The target was a minor tail protein from an unclassified Caudoviricetes virus, or possibly one domain of it.

Target sequence: MGPASALNYAAQHGSVVTIVPADFYDEPVPFTGTVREIPAIPSVYEIRPLGHGHIHRVMADDVAEVIFE

Starting minibinder: GPYTLFANEDGDDFDLSAYDAKNNLLKTSDDFEVRKIDGGKVFYVKLTDDVEVFIYYDEDEKKFYFAAFDEEKDEEFRITVDADGKIAVLEPQ

Structure prediction before any mutation:
């Protein structure tokens, strides 16, 4: 299952995922949360933390791996 | 304050810009990252350290869609778009 398909699945099922970014120009720290689509913008996903933390937004092309927790 | 986005296409070219509330130019086309997707393109830029903007161009409709977020407040901007769909005003909620 590729990253885009995994993100769509996670969004549909409320899965908790850890995202491994494909590009590490910034700190290469994976982030964990639930996935939501952005209604007006295809191929961009919000990763919403379970507790405290920032919402991350990623384009599917910038994701190397989606780990289901 | 409010930000203003301008988006236009001319064949294969896209003319994008972003201004702050005082009409200072913040970003131009070369500042946006672009990704091709099925049916269109998604453009991305950070206007500031805390403000990110996504623009989607639908090639079938020939129409722009906008979303913007304040990452510090975890809030989405309210967006008002002109009748032609090419000028978007981003207001904090």

Every structure and binding effect here came from a prediction model, so each is a presumably sensible guess that no experiment has checked.

## Mutant 1: R35L and Y56V

R35L with Y56V was predicted to diminish binding sharply. The binder's R35 had lain against target M59 and D61 and formed a salt bridge with D62, while its Y56 had rested on target I41 and P42. Leucine carries no charge and valine has little reach, so either change could have mattered. The mutant had no reliable docked structure, and we kept the starting design as the parent sequence.

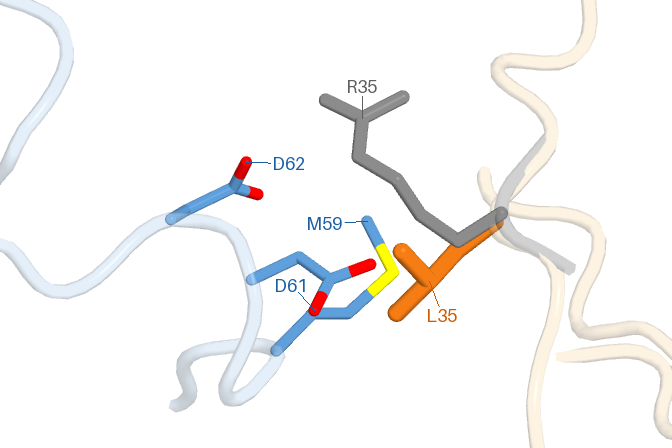
R35L near target M59, D61 and D62, with the mutant overlaid on the parent's pose, the old side chain gray, the new one orange and target residues blue. Here and below, any dashes link polar atoms that lie close in one sampled model; the discussion ignores those that don't recur across predictions.

## Mutant 2: F69Y and D74E

Pairing F69Y with D74E diminished predicted binding. Tyrosine kept the phenylalanine's contacts with target I38 and R57. The loop residue D74 had leaned on target I55, whereas the longer glutamate lay against H54 and hydrogen-bonded to it and to the I55 backbone. Those extra bonds brought no net benefit, and the contacts did not explain why.

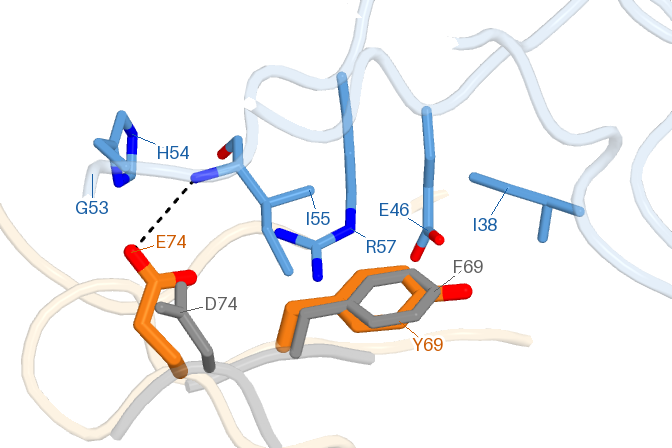
F69Y and D74E with target I38, H54, I55 and R57.

## Mutant 3: E52D and F69L

A steep drop in binding was predicted for E52D with F69L, and the model could not place the binder with confidence. Binder E52 had packed on target R57 and paired with its charge, and F69 had touched the same arginine. Aspartate may have been too short for that salt bridge, and leucine lacks the flat face that suits an arginine.

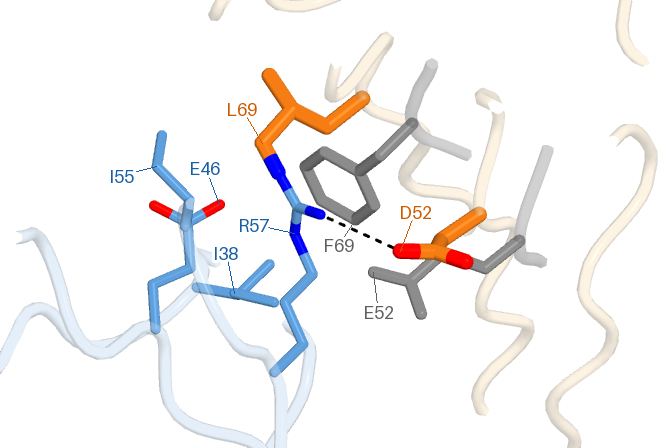
E52D and F69L with target I38 and R57.

## Mutant 4: E52A and F54L

E52A and F54L together were also predicted to diminish binding greatly, leaving no dependable pose. Alanine removed the charge that had met target R57. Leucine replaced a ring in the middle of the binder's sheet that had spanned target I41, V44 and R57. Either loss was a plausible cause.

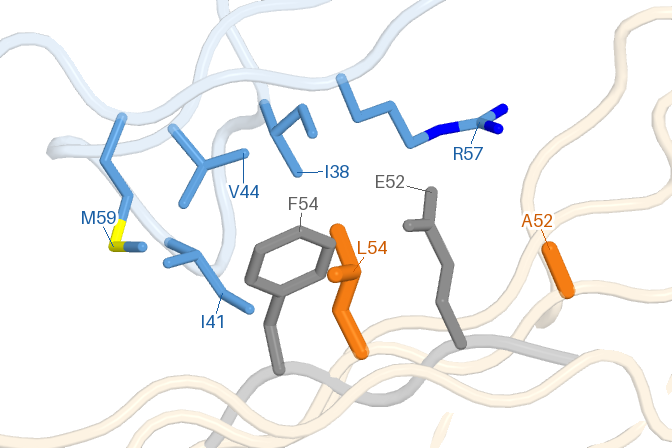
E52A and F54L with target I41, V44 and R57.

## Mutant 5: E52D and F69V

With E52D and F69V, predicted binding fell heavily and the docking was again uncertain. Valine offered even less than leucine to cover target I38 and R57. Because mutant 3 also carried E52D, we could not separate the shortened acid from the missing ring.

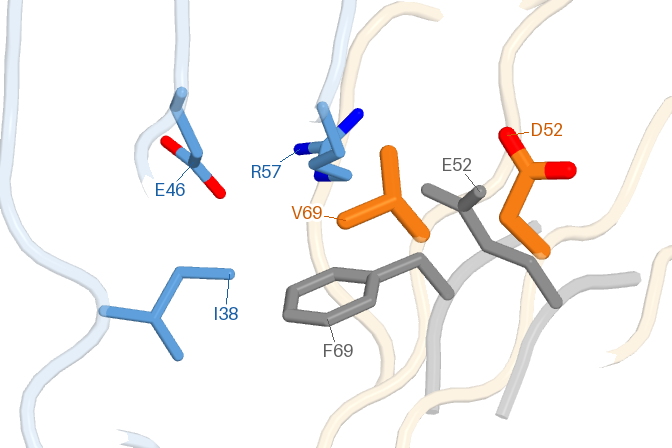
E52D and F69V with target I38 and R57.

## Mutant 6: N24D and Y56H

N24D plus Y56H left predicted binding about the same. Binder position 24, in a loop, had no lasting target contact in either form. Histidine at 56 still packed on target I41 and P42 and added a hydrogen bond to the A40 backbone, while binder Y65 settled against A40. A smaller ring thus seemed adequate at 56, but the parent sequence stayed.

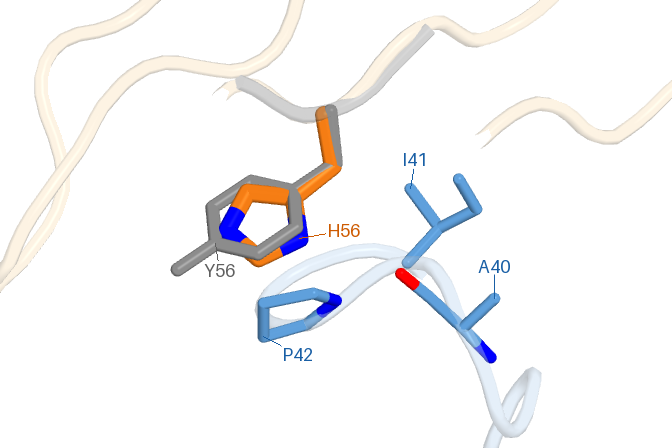
Y56H with target A40, I41 and P42.

## Mutant 7: I37H and F69Q

The combination of I37H and F69Q was predicted to diminish binding severely. Binder I37 had given target P42 a nonpolar partner, as F69 had for target I38 and the stem of R57. Both replacements were more polar, which may have suited these surfaces poorly, though no trustworthy pose was available to inspect.

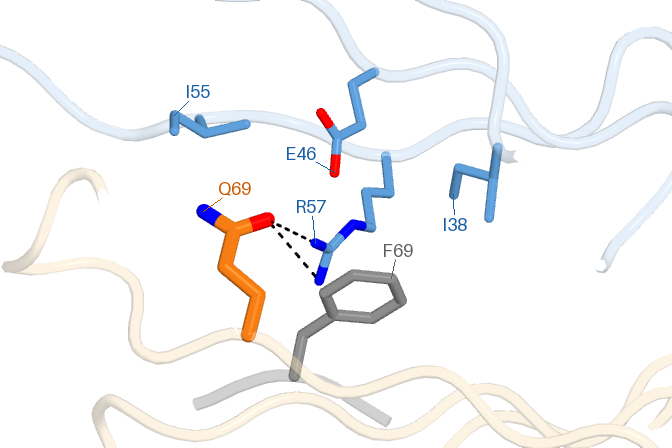
F69Q with target I38 and R57.

## Mutant 8: R35K and I37M

R35K with I37M was predicted to diminish binding. Lysine preserved the arginine's packing on target M59 and D61 and its salt bridge with D62. Methionine still touched target P42 and also reached S43. The contacts offered no explanation, although ordering such flexible side chains can carry a cost.

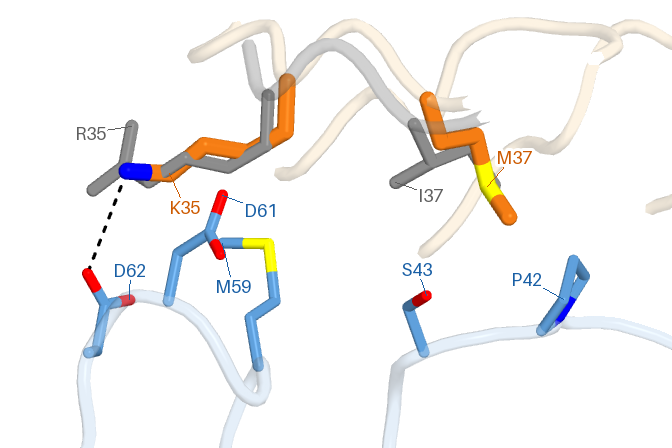
R35K and I37M with target P42, S43, M59, D61 and D62.

## Mutant 9: I37D and E71H

Predicted binding declined with I37D and E71H. Aspartate stayed on target P42 and hydrogen-bonded to S43, while binder position 71 only grazed the target around H54 and R57, before and after. Binder Y65 gained contact with target A40, but binder V42 lost target I41. Perhaps a hydrogen bond could not repay the cost of putting a charge against proline.

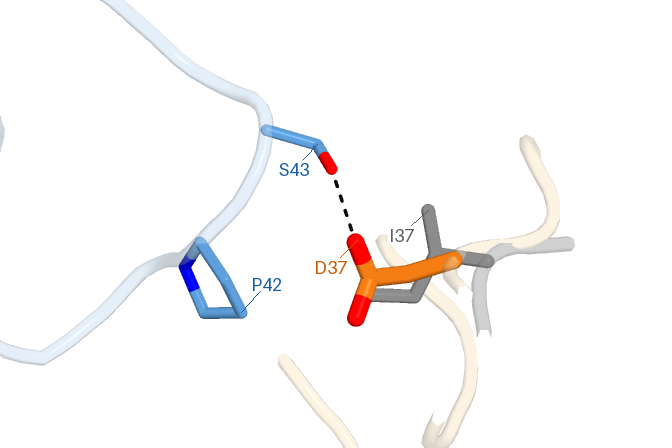
I37D with target P42 and S43.

## Mutant 10: F54W and F69E

For F54W with F69E, the model predicted greatly diminished binding and found no convincing complex. Tryptophan may have crowded the space that F54 had filled among target I41, V44 and R57. Glutamate at 69 could in principle have paired with R57, but it gave up the ring that had also covered target I38.

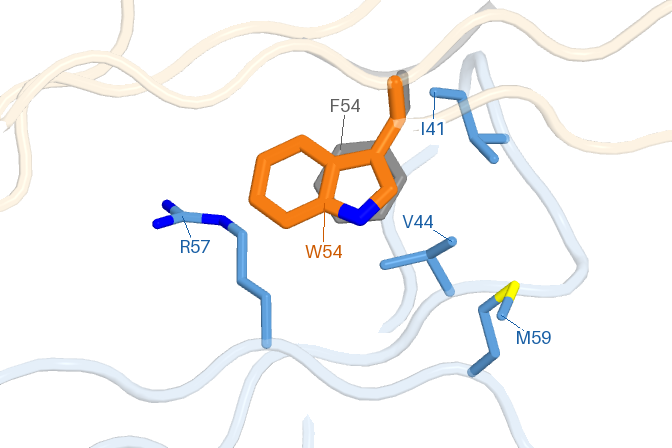
F54W with target I41, V44, R57 and M59.

## Mutant 11: E33I and Y65N

E33I together with Y65N was predicted to boost binding. Binder E33 had made no stable contact, whereas isoleucine packed on target M59, a good nonpolar match. At 65, both tyrosine and asparagine only brushed target A40 and I41. The new packing was a possible reason, although neither change was tried alone. We carried both into the new parent sequence.

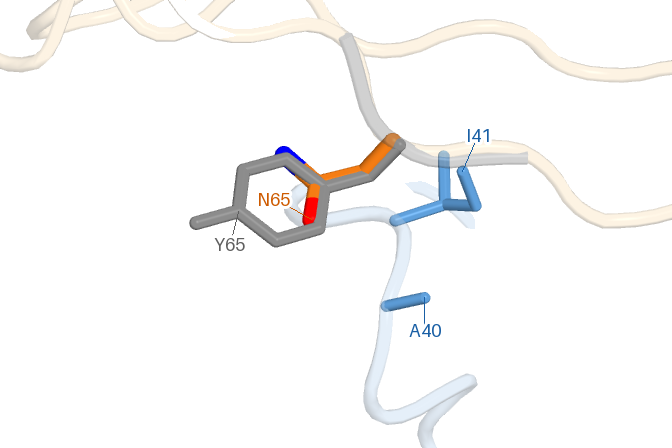
Y65N with target A40 and I41.

## Mutant 12: R35H and D70L

Adding R35H and D70L boosted predicted binding. Histidine kept the contact with target M59 but gave up D61 and the salt bridge with D62, so that bridge was evidently dispensable here. Residue 70, previously without a steady contact, now hydrogen-bonded through its backbone to target R57.

Nearby, binder E72 packed on target H54, hydrogen-bonded to it, and made a backbone-to-backbone bond with target I55. Binder I37 lost a contact it had picked up with target S43, and E52 stopped packing on R57 while keeping its salt bridge. Leucine may have acted indirectly, by positioning the end of its strand and the following loop. This mutant became the parent sequence.

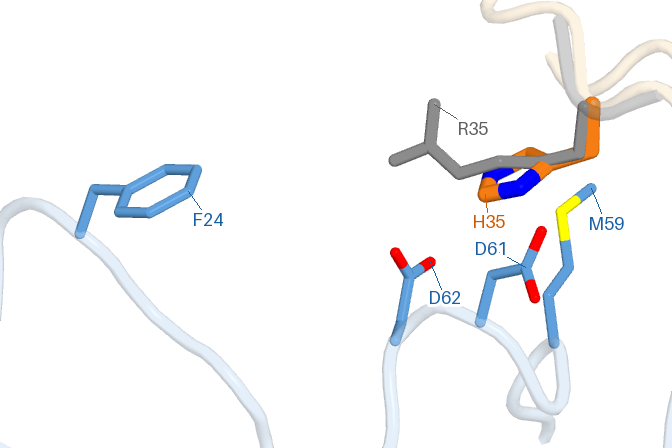
R35H with target F24, M59, D61 and D62.

## Mutant 13: N8K and D38E

N8K and D38E made no appreciable difference to predicted binding. Neither binder position, one in the first strand and one in a loop, engaged the target consistently before or after, which fit the neutral result. Neither change was kept.

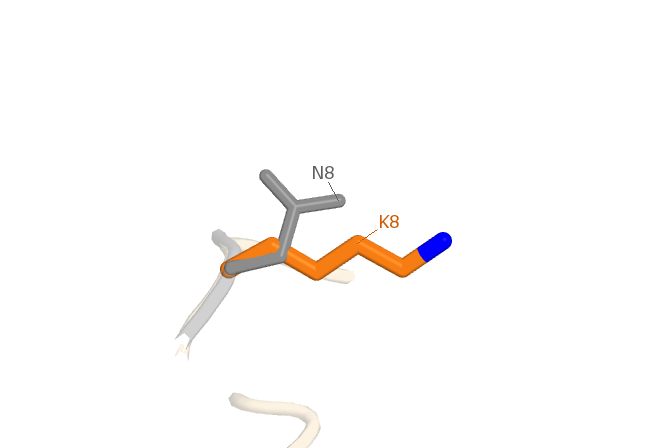
N8K, with no target residue near enough to show.

## Mutant 14: I55L and D74L

I55L with D74L was predicted to diminish binding substantially. Binder residue 55 only skimmed target I41 in either form. In this parent sequence, D74 had a salt bridge with target R48 as well as its packing on target I55. Leucine kept the packing but lost the bridge, a likely cause, though swapping out a strand-favoring isoleucine at 55 could also have contributed.

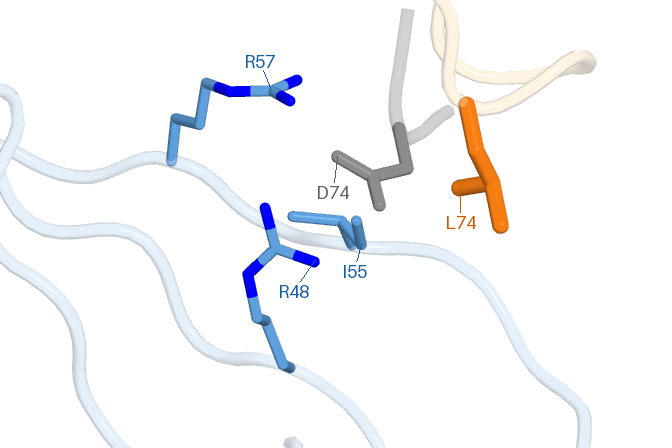
D74L with target R48, I55 and R57.

## Mutant 15: Y56G and D74F

A large loss of predicted binding followed Y56G and D74F, with no credible pose. Glycine removed the ring that had covered target I41 and P42, and it tends to destabilize strands. Phenylalanine could not replace the charge pairing between binder D74 and target R48.

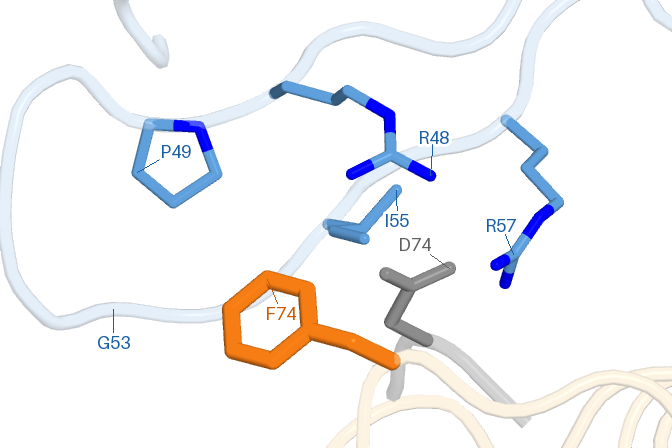
D74F with target R48, I55 and R57.

## Mutant 16: E52W and K73W

The double change E52W and K73W was predicted to diminish binding drastically, and its placement was unresolved. Both binder residues had held target R57, E52 by a salt bridge and K73 by a backbone hydrogen bond. Tryptophan ruled out the bridge, and its bulk at 73 might have disturbed the loop.

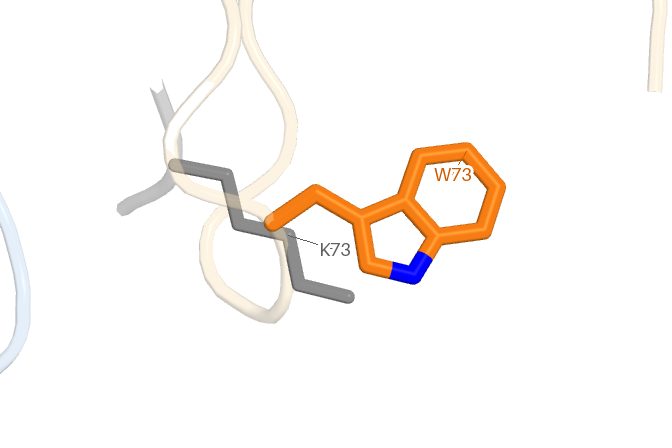
K73W, with no target residue close enough to draw.

## Mutant 17: K36Q and N65Q

Predicted binding held roughly steady with K36Q and N65Q. Binder position 36 remained at the fringe of target D61. N65 had by now come to rest on target A40, whereas glutamine only grazed A40 and I41, and binder I37 regained target S43. These looked like minor adjustments at the rim, and we retained the parent sequence.

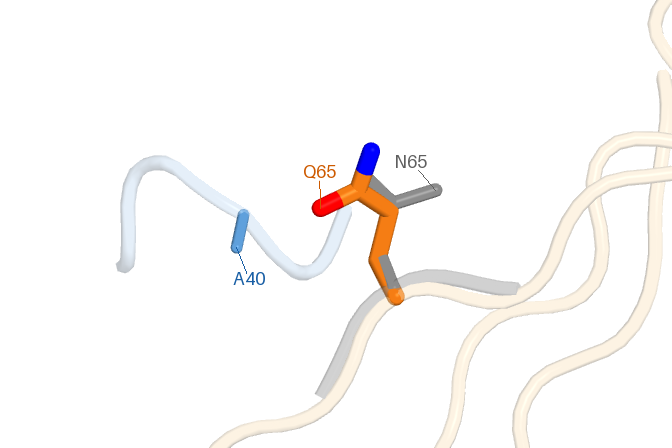
N65Q with target A40.

## Mutant 18: V42A and A67Q

V42A combined with A67Q was predicted to diminish binding markedly, and no well-defined complex emerged. Binder V42 had touched target I41 and M59, and A67 had sat against I41. Shrinking the valine may have left a gap, while glutamine may have been too large and polar for the alanine's place.

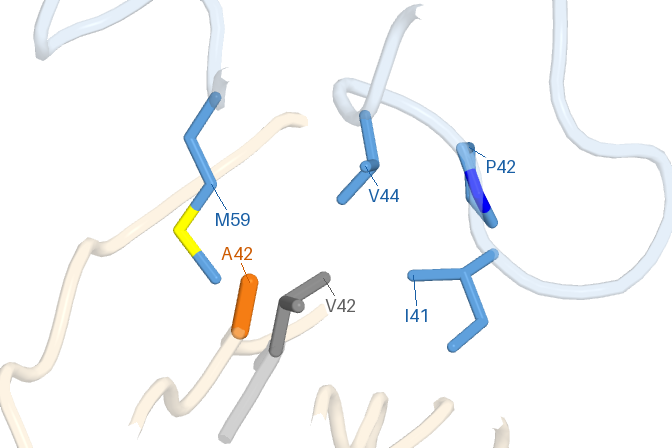
V42A with target I41, P42, V44 and M59.

## Mutant 19: F43M and E75D

A boost in binding was predicted for F43M with E75D. Binder F43 had no regular target contact, and methionine just grazed target M59. Shortening E75 removed a faint touch on target R57. Elsewhere, binder I33 renewed its intermittent packing on M59, and H35 met target D61 and hydrogen-bonded to D62, while V42 lost target I41. The effect was presumably indirect, perhaps a small shift of the sheet. We kept both changes.

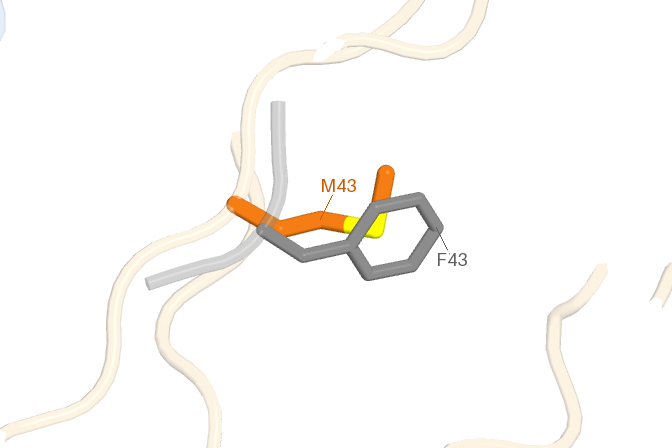
F43M, with no target residue within drawing range.

## What the predictions favored

Mutant 19 was the best design overall, carrying E33I, R35H, F43M, Y65N, D70L and E75D. It had a confidently modelled interface and was predicted to bind far better than the starting design.

Final sequence: GPYTLFANEDGDDFDLSAYDAKNNLLKTSDDFIVHKIDGGKVMYVKLTDDVEVFIYYDEDEKKFNFAAFLEEKDDEFRITVDADGKIAVLEPQ

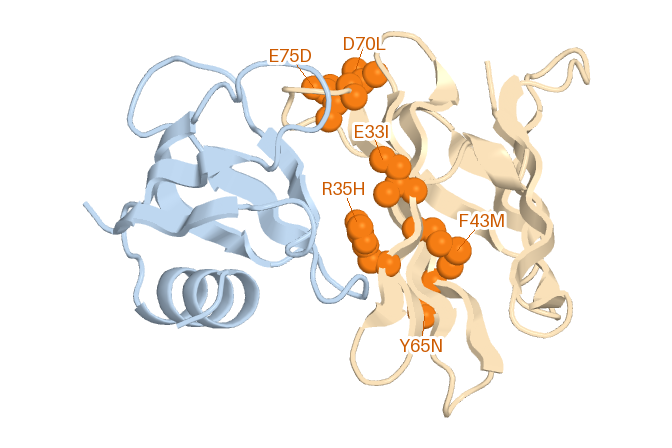
The final complex, with the target pale blue, the binder pale orange and the side chains that differ from the start as orange spheres.

Changes always came in pairs, so preferences at single positions remained inferences. The predictions favored a binder sheet that covered the target's nonpolar patch. F54 lay at its center, against target I41, V44, R57 and M59, and F69 covered target I38 and R57. A ring at 56, tyrosine or histidine, suited target I41 and P42, with small A67 beside I41 and nonpolar I37 on P42 and S43. Binder I33, V42 and Y44 gathered around target M59, as did H35, which also hydrogen-bonded to D62.

On the polar side, the predictions favored glutamate at 52 for target R57 and aspartate at 74 for target R48, even with target E46 nearby. The backbones of binder L70 and K73 also held R57, while E72 engaged target H54 and the I55 backbone.

The predictions argued against replacing F54, F69, E52, D74 or I37, stripping the ring from 56, or shrinking V42 while enlarging A67. Extra hydrogen bonds alone did not ensure a predicted gain, and the mutants that advanced left this core intact and changed the residues around it.